Our target is a lipocalin-like domain-containing protein from a Bacteroidota bacterium.

Target sequence: MKTVRFLLMVVLAASFTSTVSAQKKVDPTGTWAYEASQAPYEYSTGDIVVAKEAKEFTVKMVLGEYEMEADKVDYEKNVLSFEIYIETETVEIELTVAKESMEGTASYSEGTIPITAKKKK

Starting nanobody, numbered sequentially along the chain: QVQLQESGGGLVQAGGSLRLSCAASGTTFSILYMGWYRQAPGKERELVAGIISTGRPKYADSVKGRFTISRDNAKNTVYLQMNSLKPEDTAVYYCAVKTFVSPRRLSLTAYWGQGTQVTVSS

Backbone model:
């Protein structure tokens, strides 16, 4: 009984570590066209520009020709997160990044809405 | 201050067409939203059509398929092509824009035109 429990624990631990170490990082840099159809109409489409300077990511949201620098930018395990301050609101954005798309949410005082983006060439 | 110059209103027979224009000036910021509203006698002002800087339009149900909104970002000008006009379209048409006016305050400010009369005779 001890030998069987030990083998099960080793197999489980190996499975967890193998899954984590096999995860491929996607490069989030570039310009992404976002859509948030449930947002106020004026903010419902635009661009998200992700750059990397030294070891840190920066994010700008672009509405027309107006650019807003994001705060608290983080990128871990293919999840890009940042904050935008607009209309006296802090909007928390969290996006799962894939090769050609991002999907996630924008959260603020009135609730959470979906946001998607597609990479621009 | 943002100034709006509207043109293109007038009298037209039912089934006819008009094209409204509204040019915005007096700001260094990009104009994010431009739109057309109308108010008939005895009614509240209502949205007709709106368009954001990416070119994504929206329309009131009553004008969908008959009216087309467009904009020229280089000229800060919005257009409303009104086809298949009906007597029910008779109203004062107002241009409105929403834009940021200061880098210190990130909120949209609305500006309104004086209005232009559209009259559709039967």
């Amino acid at each position: 009984m001890k030998t069987v429990r030990f083998l099960l624990m080793v197999v489980l631990a190996a499975s967890f570590t193998s899954t984590v170490s096999a995860q491929k990082k996607v490069d989030p840099t570039g310009t992404w066209a976002y859509e948030a159809s449930q947002a106020p109409y004026e903010y419902s489409t635009g661009d998200i520009v992700v750059a990397k300077e030294a070891k840190e990511f920066t994010v700008k949201m672009v509405l027309g020709e107006y650019e807003m620098e994001a705060d608290k930018v983080d990128y871990e395990k293919n999840v890009l997160s940042f904050e935008i301050y607009i209309e006296t609101e802090t909007v928390e954005i969290e996006l799962t990044v894939a090769k050609e798309s991002m999907e996630g949410t924008a959260s603020y005082s009135e609730g959470t809405i979906p946001i998607t983006a597609k990479k621009k060439k | 201050q943002v100034q709006l110059q509207e043109s293109g209103g007038g009298l037209v027979q039912a089934g006819g067409s008009l094209r409204l224009s509204c040019a915005a000036s007096g700001t260094t910021f990009s104009i994010l939203y431009m739109g057309w509203y109308r108010q008939a006698p005895g009614k509240e002002r209502e949205l007709v059509a709106g368009i954001i800087s990416t070119g994504r339009p929206k329309y009131a149900d009553s004008v969908k398929g008959r009216f087309t909104i467009s904009r020229d970002n280089a000229k800060n000008t919005v257009y409303l092509q009104m086809n298949s006009l009906k007597p029910e379209d008779t109203a004062v048409y107002y241009c409105a824009v929403k834009t940021f006016v200061s880098p210190r305050r990130l909120s949209l400010t609305a500006y309104w035109g004086q209005g232009t009369q559209v009259t559709v005779s039967s």

Every structure and outcome here is a model prediction, so experiments could tell a different story.

## Mutant 1: I52F

Let's begin in the binder's CDR2, where Ile52 rests against the target's Tyr41 and hydrogen-bonds to it through its backbone. We change it to phenylalanine.

The mutant scores below the starting sequence, which remains our working design. The model cannot place it reliably, so we can only guess that the ring is too bulky here.

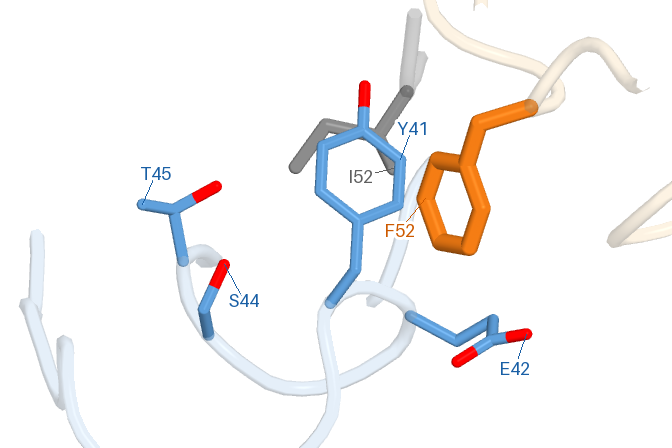
I52F near the target's Tyr41 and Glu42, with the old side chain in gray, the new one in orange and target residues in blue. Each close-up shows one of several predicted models, with close polar atoms joined by dashes; a bond that most other predictions lack is treated as absent in the text.

## Mutant 2: I52F/K58I

Now take that same change and also swap the binder's Lys58 for isoleucine. Both original residues lean on the target's Tyr41.

The pair scores far below the working design, again with no trustworthy binding mode. Disturbing two neighbors of one tyrosine may compound the damage, though we never see K58I alone.

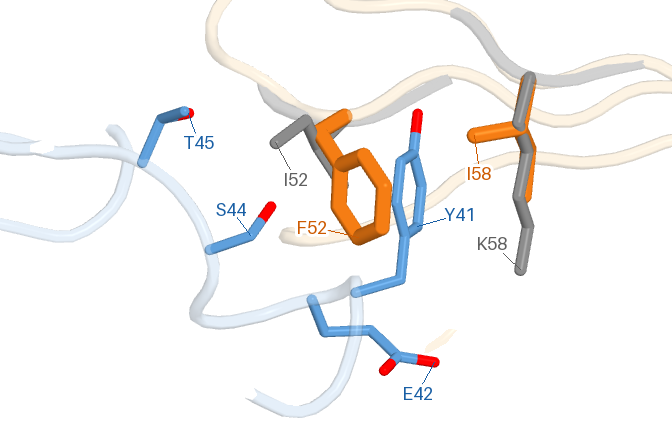
I52F/K58I laid onto the earlier design's pose, near the target's Tyr41, Glu42, Ser44 and Thr45.

## Mutant 3: S53H

Next door in CDR2, Ser53 hydrogen-bonds to the backbone of the target's Gly64. What if it becomes histidine?

The mutant scores about level with the working design, so serine stays. Histidine keeps the bond and settles against the target's Leu63 and Gly64. Elsewhere, the binder's Pro103 gains a backbone bond to the target's Tyr66, while its Arg56 loses one to the target's Ser44. Perhaps these effects cancel.

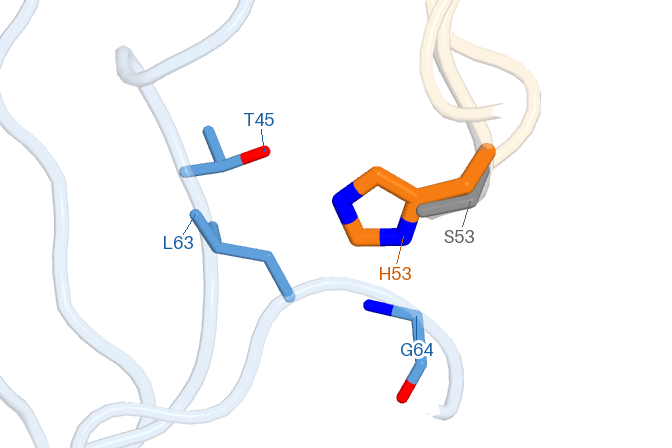
S53H with the target's Thr45, Leu63 and Gly64.

## Mutant 4: A110E

Over in CDR3, Ala110 has no lasting contact with the target. We replace it with glutamate.

This mutant is expected to be a stronger binder, and it becomes the working design. Yet the glutamate makes no lasting contact either. Around the target's Tyr66, the binder's Phe100 gains a backbone hydrogen bond and its Leu106 loses contact. The contacts don't really explain the gain, though an indirect effect on the loop is possible.

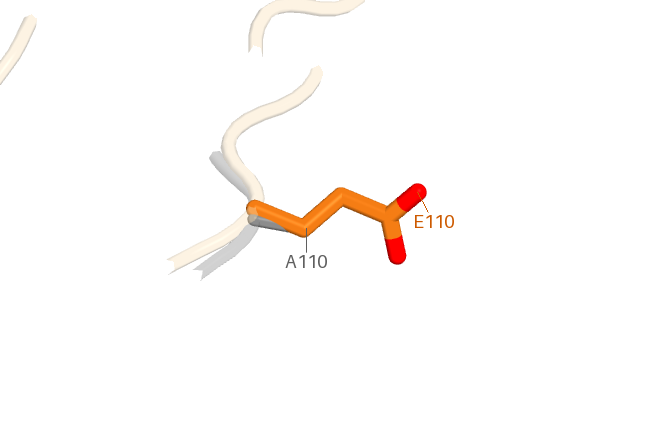
A110E, with no target residue close enough to be drawn.

## Mutant 5: S53H with Glu110

We return to S53H, now with Glu110 in place. In this background, the binder's Ser53 only grazes the target's Gly64.

The mutant scores below the working design and is set aside. Histidine makes the same contacts as before, but the bond from the binder's Phe100 to the target's Tyr66 disappears, which may be the cost. In neither background does more contact at position 53 bring a benefit.

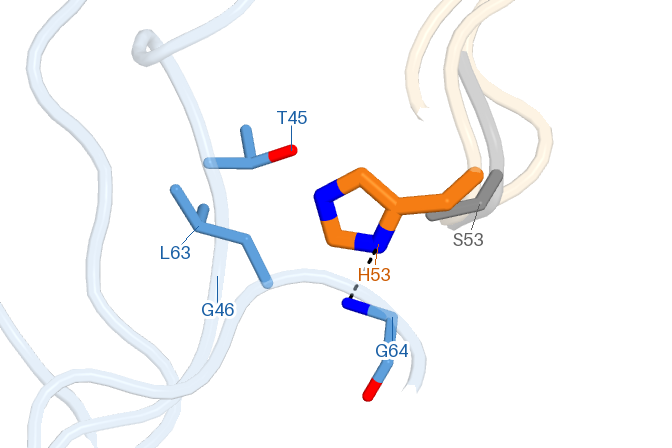
S53H beside the target's Thr45, Gly46, Leu63 and Gly64.

## Mutant 6: F100Q

Phe100 in CDR3 lies against the target's Tyr43 and Tyr66, with a backbone hydrogen bond to the latter. We make it glutamine.

We expect a much weaker binder, and the model finds no convincing placement for it. A flexible, polar amide is probably a poor substitute for a ring among aromatic neighbors. Phenylalanine stays.

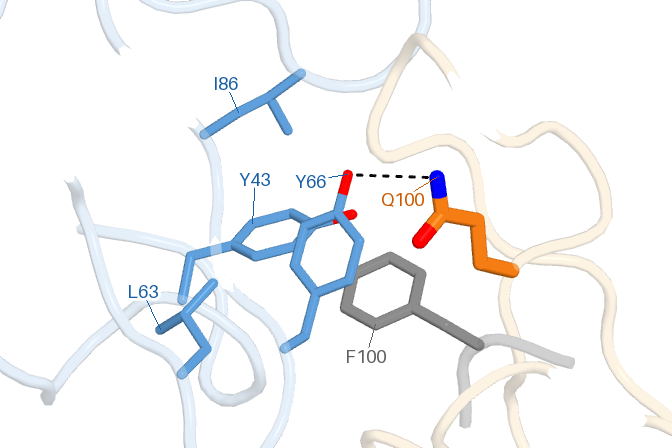
F100Q among the target's Tyr43, Leu63, Tyr66 and Ile86.

## Mutant 7: K98G

Also in CDR3, Lys98 lies along the target's Glu42 and forms a salt bridge with it. Glycine removes that side chain altogether.

The result scores far below the working design, and its position on the target is uncertain. Losing the charge pair is the obvious suspect, although glycine could also loosen the base of the loop. We keep lysine.

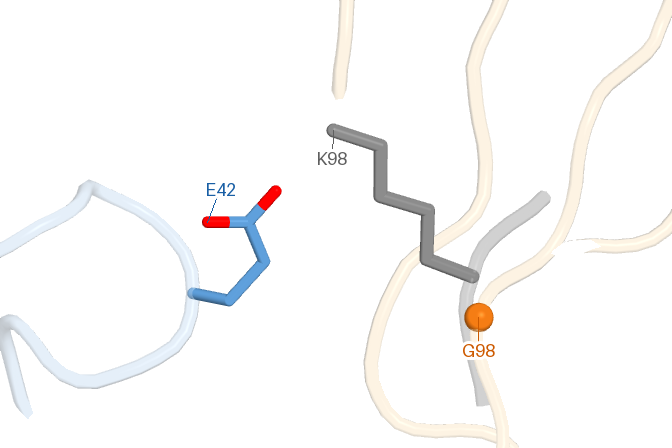
K98G with the target's Glu42.

## Mutant 8: L32N/S107D

Here we change two loops at once. Leu32 in CDR1 touches the target's Glu42 and Leu63, while Ser107 in CDR3 hydrogen-bonds to the target's Glu87. They become asparagine and aspartate.

This mutant is expected to be a much stronger binder, and both changes join the working design. Asn32 hydrogen-bonds to the backbone of Glu42, and Asp107 to the backbone of Glu87, each also resting against its partner. CDR3 rearranges its contacts too: Ser102 and Arg105 gain backbone bonds to the target's Tyr66, while Phe100, Leu106 and Leu108 each lose a backbone bond.

Short polar side chains seem well suited to reaching the target's main chain, but we can't divide the credit between them.

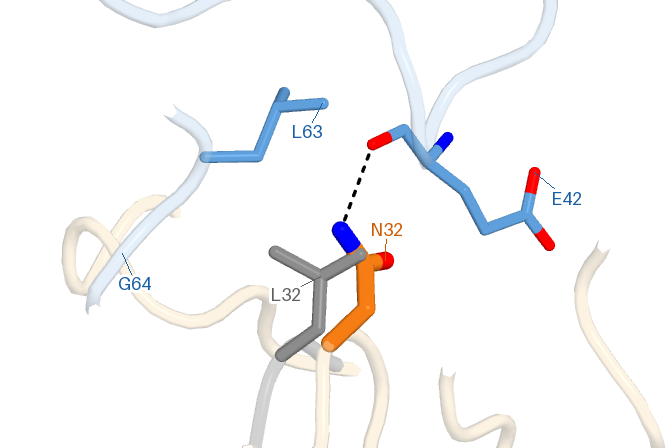
The L32N change of this pair, with the target's Glu42, Leu63 and Gly64.

## Mutant 9: Y33F

Tyr33 in CDR1 sits against the target's Tyr41 and Glu42. Phenylalanine keeps its ring and drops its hydroxyl.

The mutant scores above the working design and takes its place. Phe33 stays on Tyr41 and lets go of Glu42. The ring is probably the useful part, since the hydroxyl had no hydrogen bond to the target to repay shedding its water.

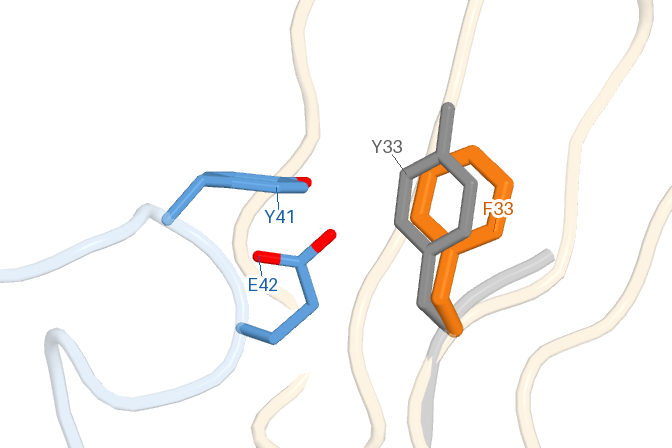
Y33F next to the target's Tyr41 and Glu42.

## Mutant 10: D107G

Back to the binder's Asp107, which touches the target's Glu87 and bonds to its backbone. We try glycine.

A weaker binder is expected, so aspartate remains. Gly107 just brushes the target's Tyr43 and Glu87, and the binder's Leu106 trades a backbone bond to Tyr43 for one to Glu87. The aspartate side chain may help hold this stretch in position.

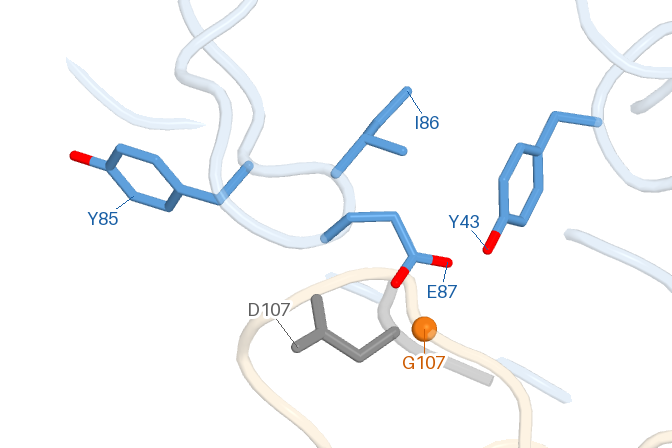
D107G near the target's Tyr43, Tyr85, Ile86 and Glu87.

## Mutant 11: D107H

Suppose histidine replaces Asp107 instead, at that same contact with the backbone of the target's Glu87.

This one scores far below the working design, and we discard it. His107 still touches Glu87 and hydrogen-bonds to it, but the bond to its backbone is gone. So is a salt bridge from the binder's Arg104 to the target's Asp71. Together with glycine, this suggests that the loop depends on aspartate's particular bonding geometry.

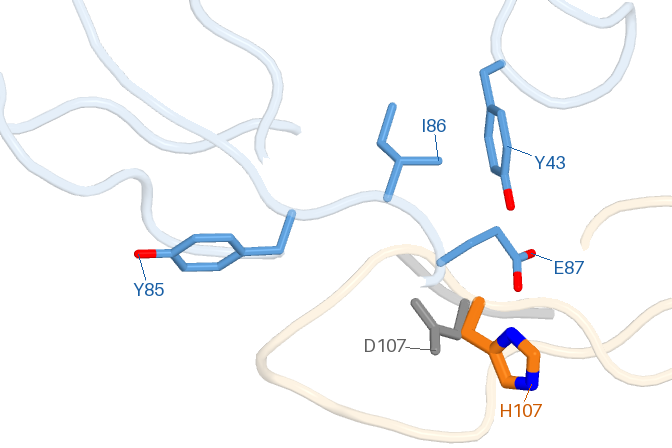
D107H near the target's Tyr43, Tyr85, Ile86 and Glu87.

## Mutant 12: S30I

In CDR1, Ser30 touches the target's Glu65 and hydrogen-bonds to the backbone of its Tyr66. We put in isoleucine.

The mutant is expected to be a much weaker binder, so we keep serine. Ile30 still meets Glu65 but has no hydroxyl for the bond, and the binder's Asn32 no longer rests on the target's Glu42. This spot appears to favor something small and polar.

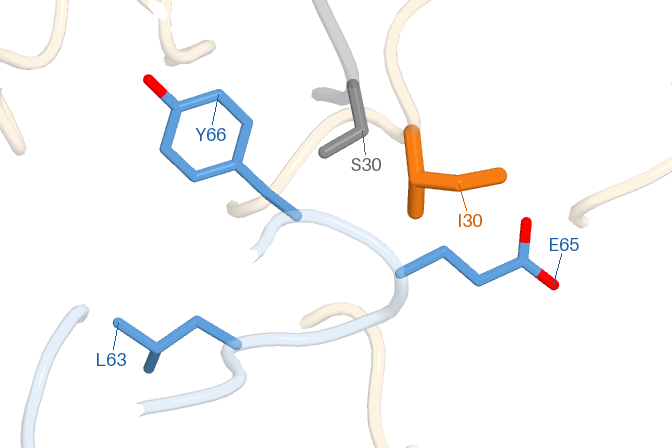
S30I with the target's Leu63, Glu65 and Tyr66.

## Mutant 13: P57T/L106F

Pro57 in CDR2, which only skims the target's Tyr41, becomes threonine. Leu106 in CDR3 becomes phenylalanine. That leucine nestles among the target's Tyr43, Tyr66, Met68 and Ile86, with backbone bonds to Tyr43 and Tyr85.

The pair scores below the working design, and neither change is kept. Thr57 remains peripheral, while Phe106 reaches further, adding the target's Met61 and Leu63. But the backbone bond to Tyr43 goes, along with the binder's Arg104 salt bridge and Asp107 hydrogen bond. The larger ring may displace the loop, though losing proline's stiffness could also matter.

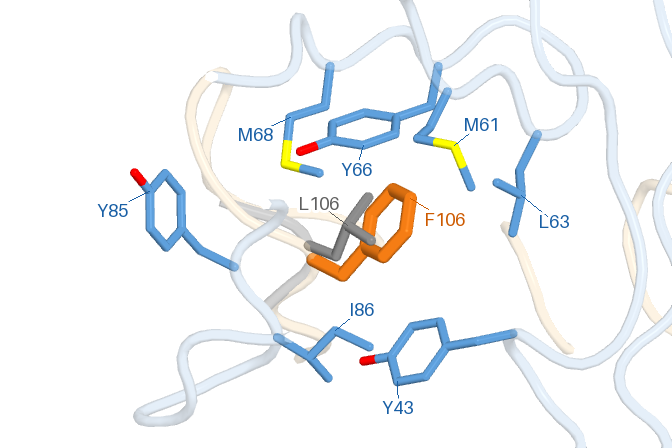
The L106F change of this pair, among the target's Tyr43, Met61, Leu63, Tyr66, Met68 and Ile86.

## Mutant 14: F29V/I51W

Phe29 in CDR1 makes glancing contact with the target's Tyr66, as Ile51 in CDR2 does with its Tyr41. We shrink the first to valine and enlarge the second to tryptophan.

We expect a much weaker binder and keep the originals. Val29 has no lasting target contact, and Trp51 hardly reaches Tyr41. Small contact shifts elsewhere don't readily explain so large a drop. These positions often support a nanobody's own loops, so either change might distort them.

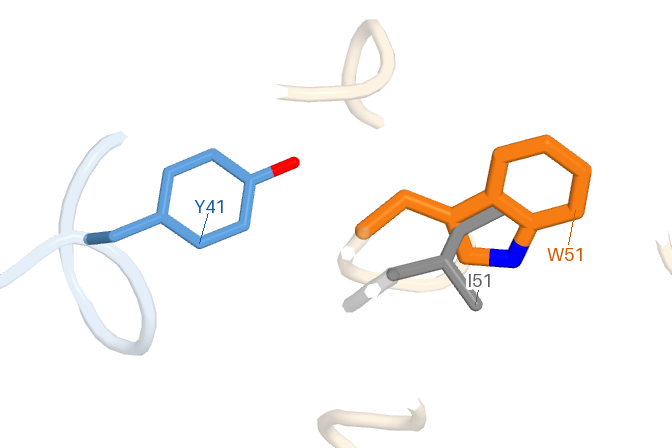
The I51W change of this pair, with the target's Tyr41.

## Mutant 15: N32I

The binder's Asn32 rests on the target's Glu42 and bonds to its backbone. Now it becomes isoleucine.

The mutant scores far below the working design, and asparagine stays. Ile32 touches the target's Glu42 and Leu63, just as the original leucine did, but its side chain cannot hydrogen-bond. The binder's Arg104 also loses its salt bridge. A polar link to the backbone seems worth more here than hydrophobic contact.

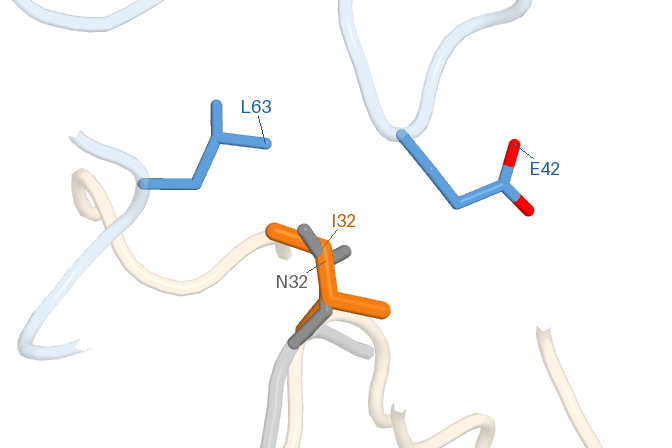
N32I with the target's Glu42 and Leu63.

## Mutant 16: I52L

The binder's Ile52 still lies against the target's Tyr41, bonding to it through its backbone. Leucine has the same size but branches one carbon further out.

This mutant is expected to be a much weaker binder, so isoleucine remains. Leu52 touches Tyr41 but loses the bond. The binder's Gly50 loses its bond to Tyr41 too, as does its Thr54 to the target's Thr45. Since phenylalanine also scores below isoleucine, branching close to the backbone may be what keeps CDR2 aligned.

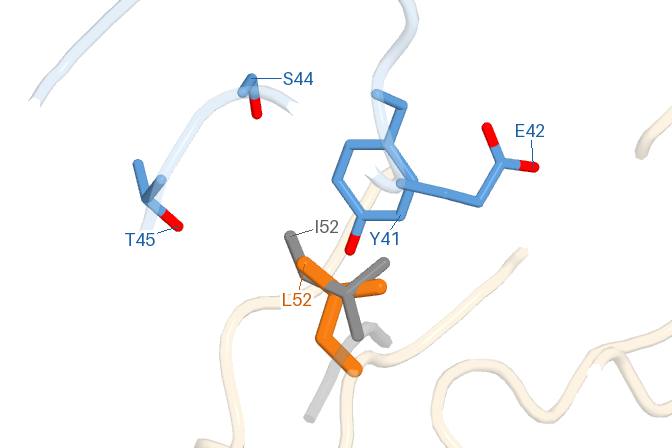
I52L near the target's Tyr41, Glu42, Ser44 and Thr45.

## What this target wants

Our best design carries L32N/Y33F/S107D/A110E. It scores far above the start, and its predicted interface is confident.

Final sequence: QVQLQESGGGLVQAGGSLRLSCAASGTTFSINFMGWYRQAPGKERELVAGIISTGRPKYADSVKGRFTISRDNAKNTVYLQMNSLKPEDTAVYYCAVKTFVSPRRLDLTEYWGQGTQVTVSS

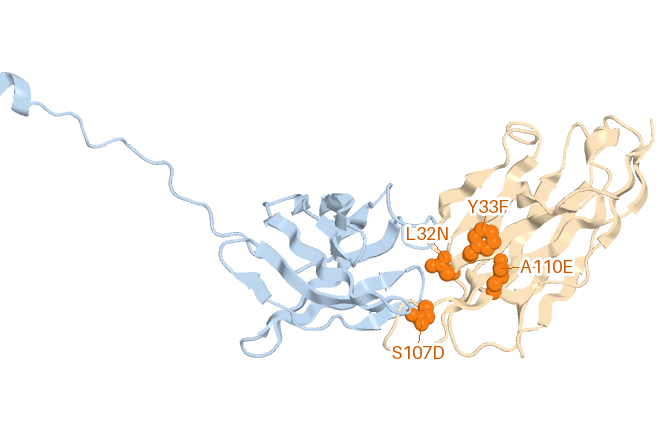
The whole final complex, with the target in pale blue, the binder in pale orange and side chains that differ from the start as orange spheres.

So what do the predictions favor? Around the target's Tyr41, they favor phenylalanine at binder position 33 and isoleucine at 52, with CDR2's backbone bonds intact. The target's Glu42 suits a positive lysine at binder position 98. On the hydrophobic patch around the target's Tyr66, they favor a ring at binder position 100 and, more tentatively, leucine at 106.

They also favor short polar side chains that reach the target's backbone: the binder's Ser30 to Tyr66, Asn32 to Glu42 and Asp107 to Glu87. Glu110 helps the binder in the model without any steady target contact.

The predictions argue against hydrophobic replacements at binder positions 30 and 32, reshaping 52, and removing the charge at 98 or the ring at 100. Be wary, too, of added bulk at 53, 106 or 107, where larger side chains touch the target but bring no predicted gain.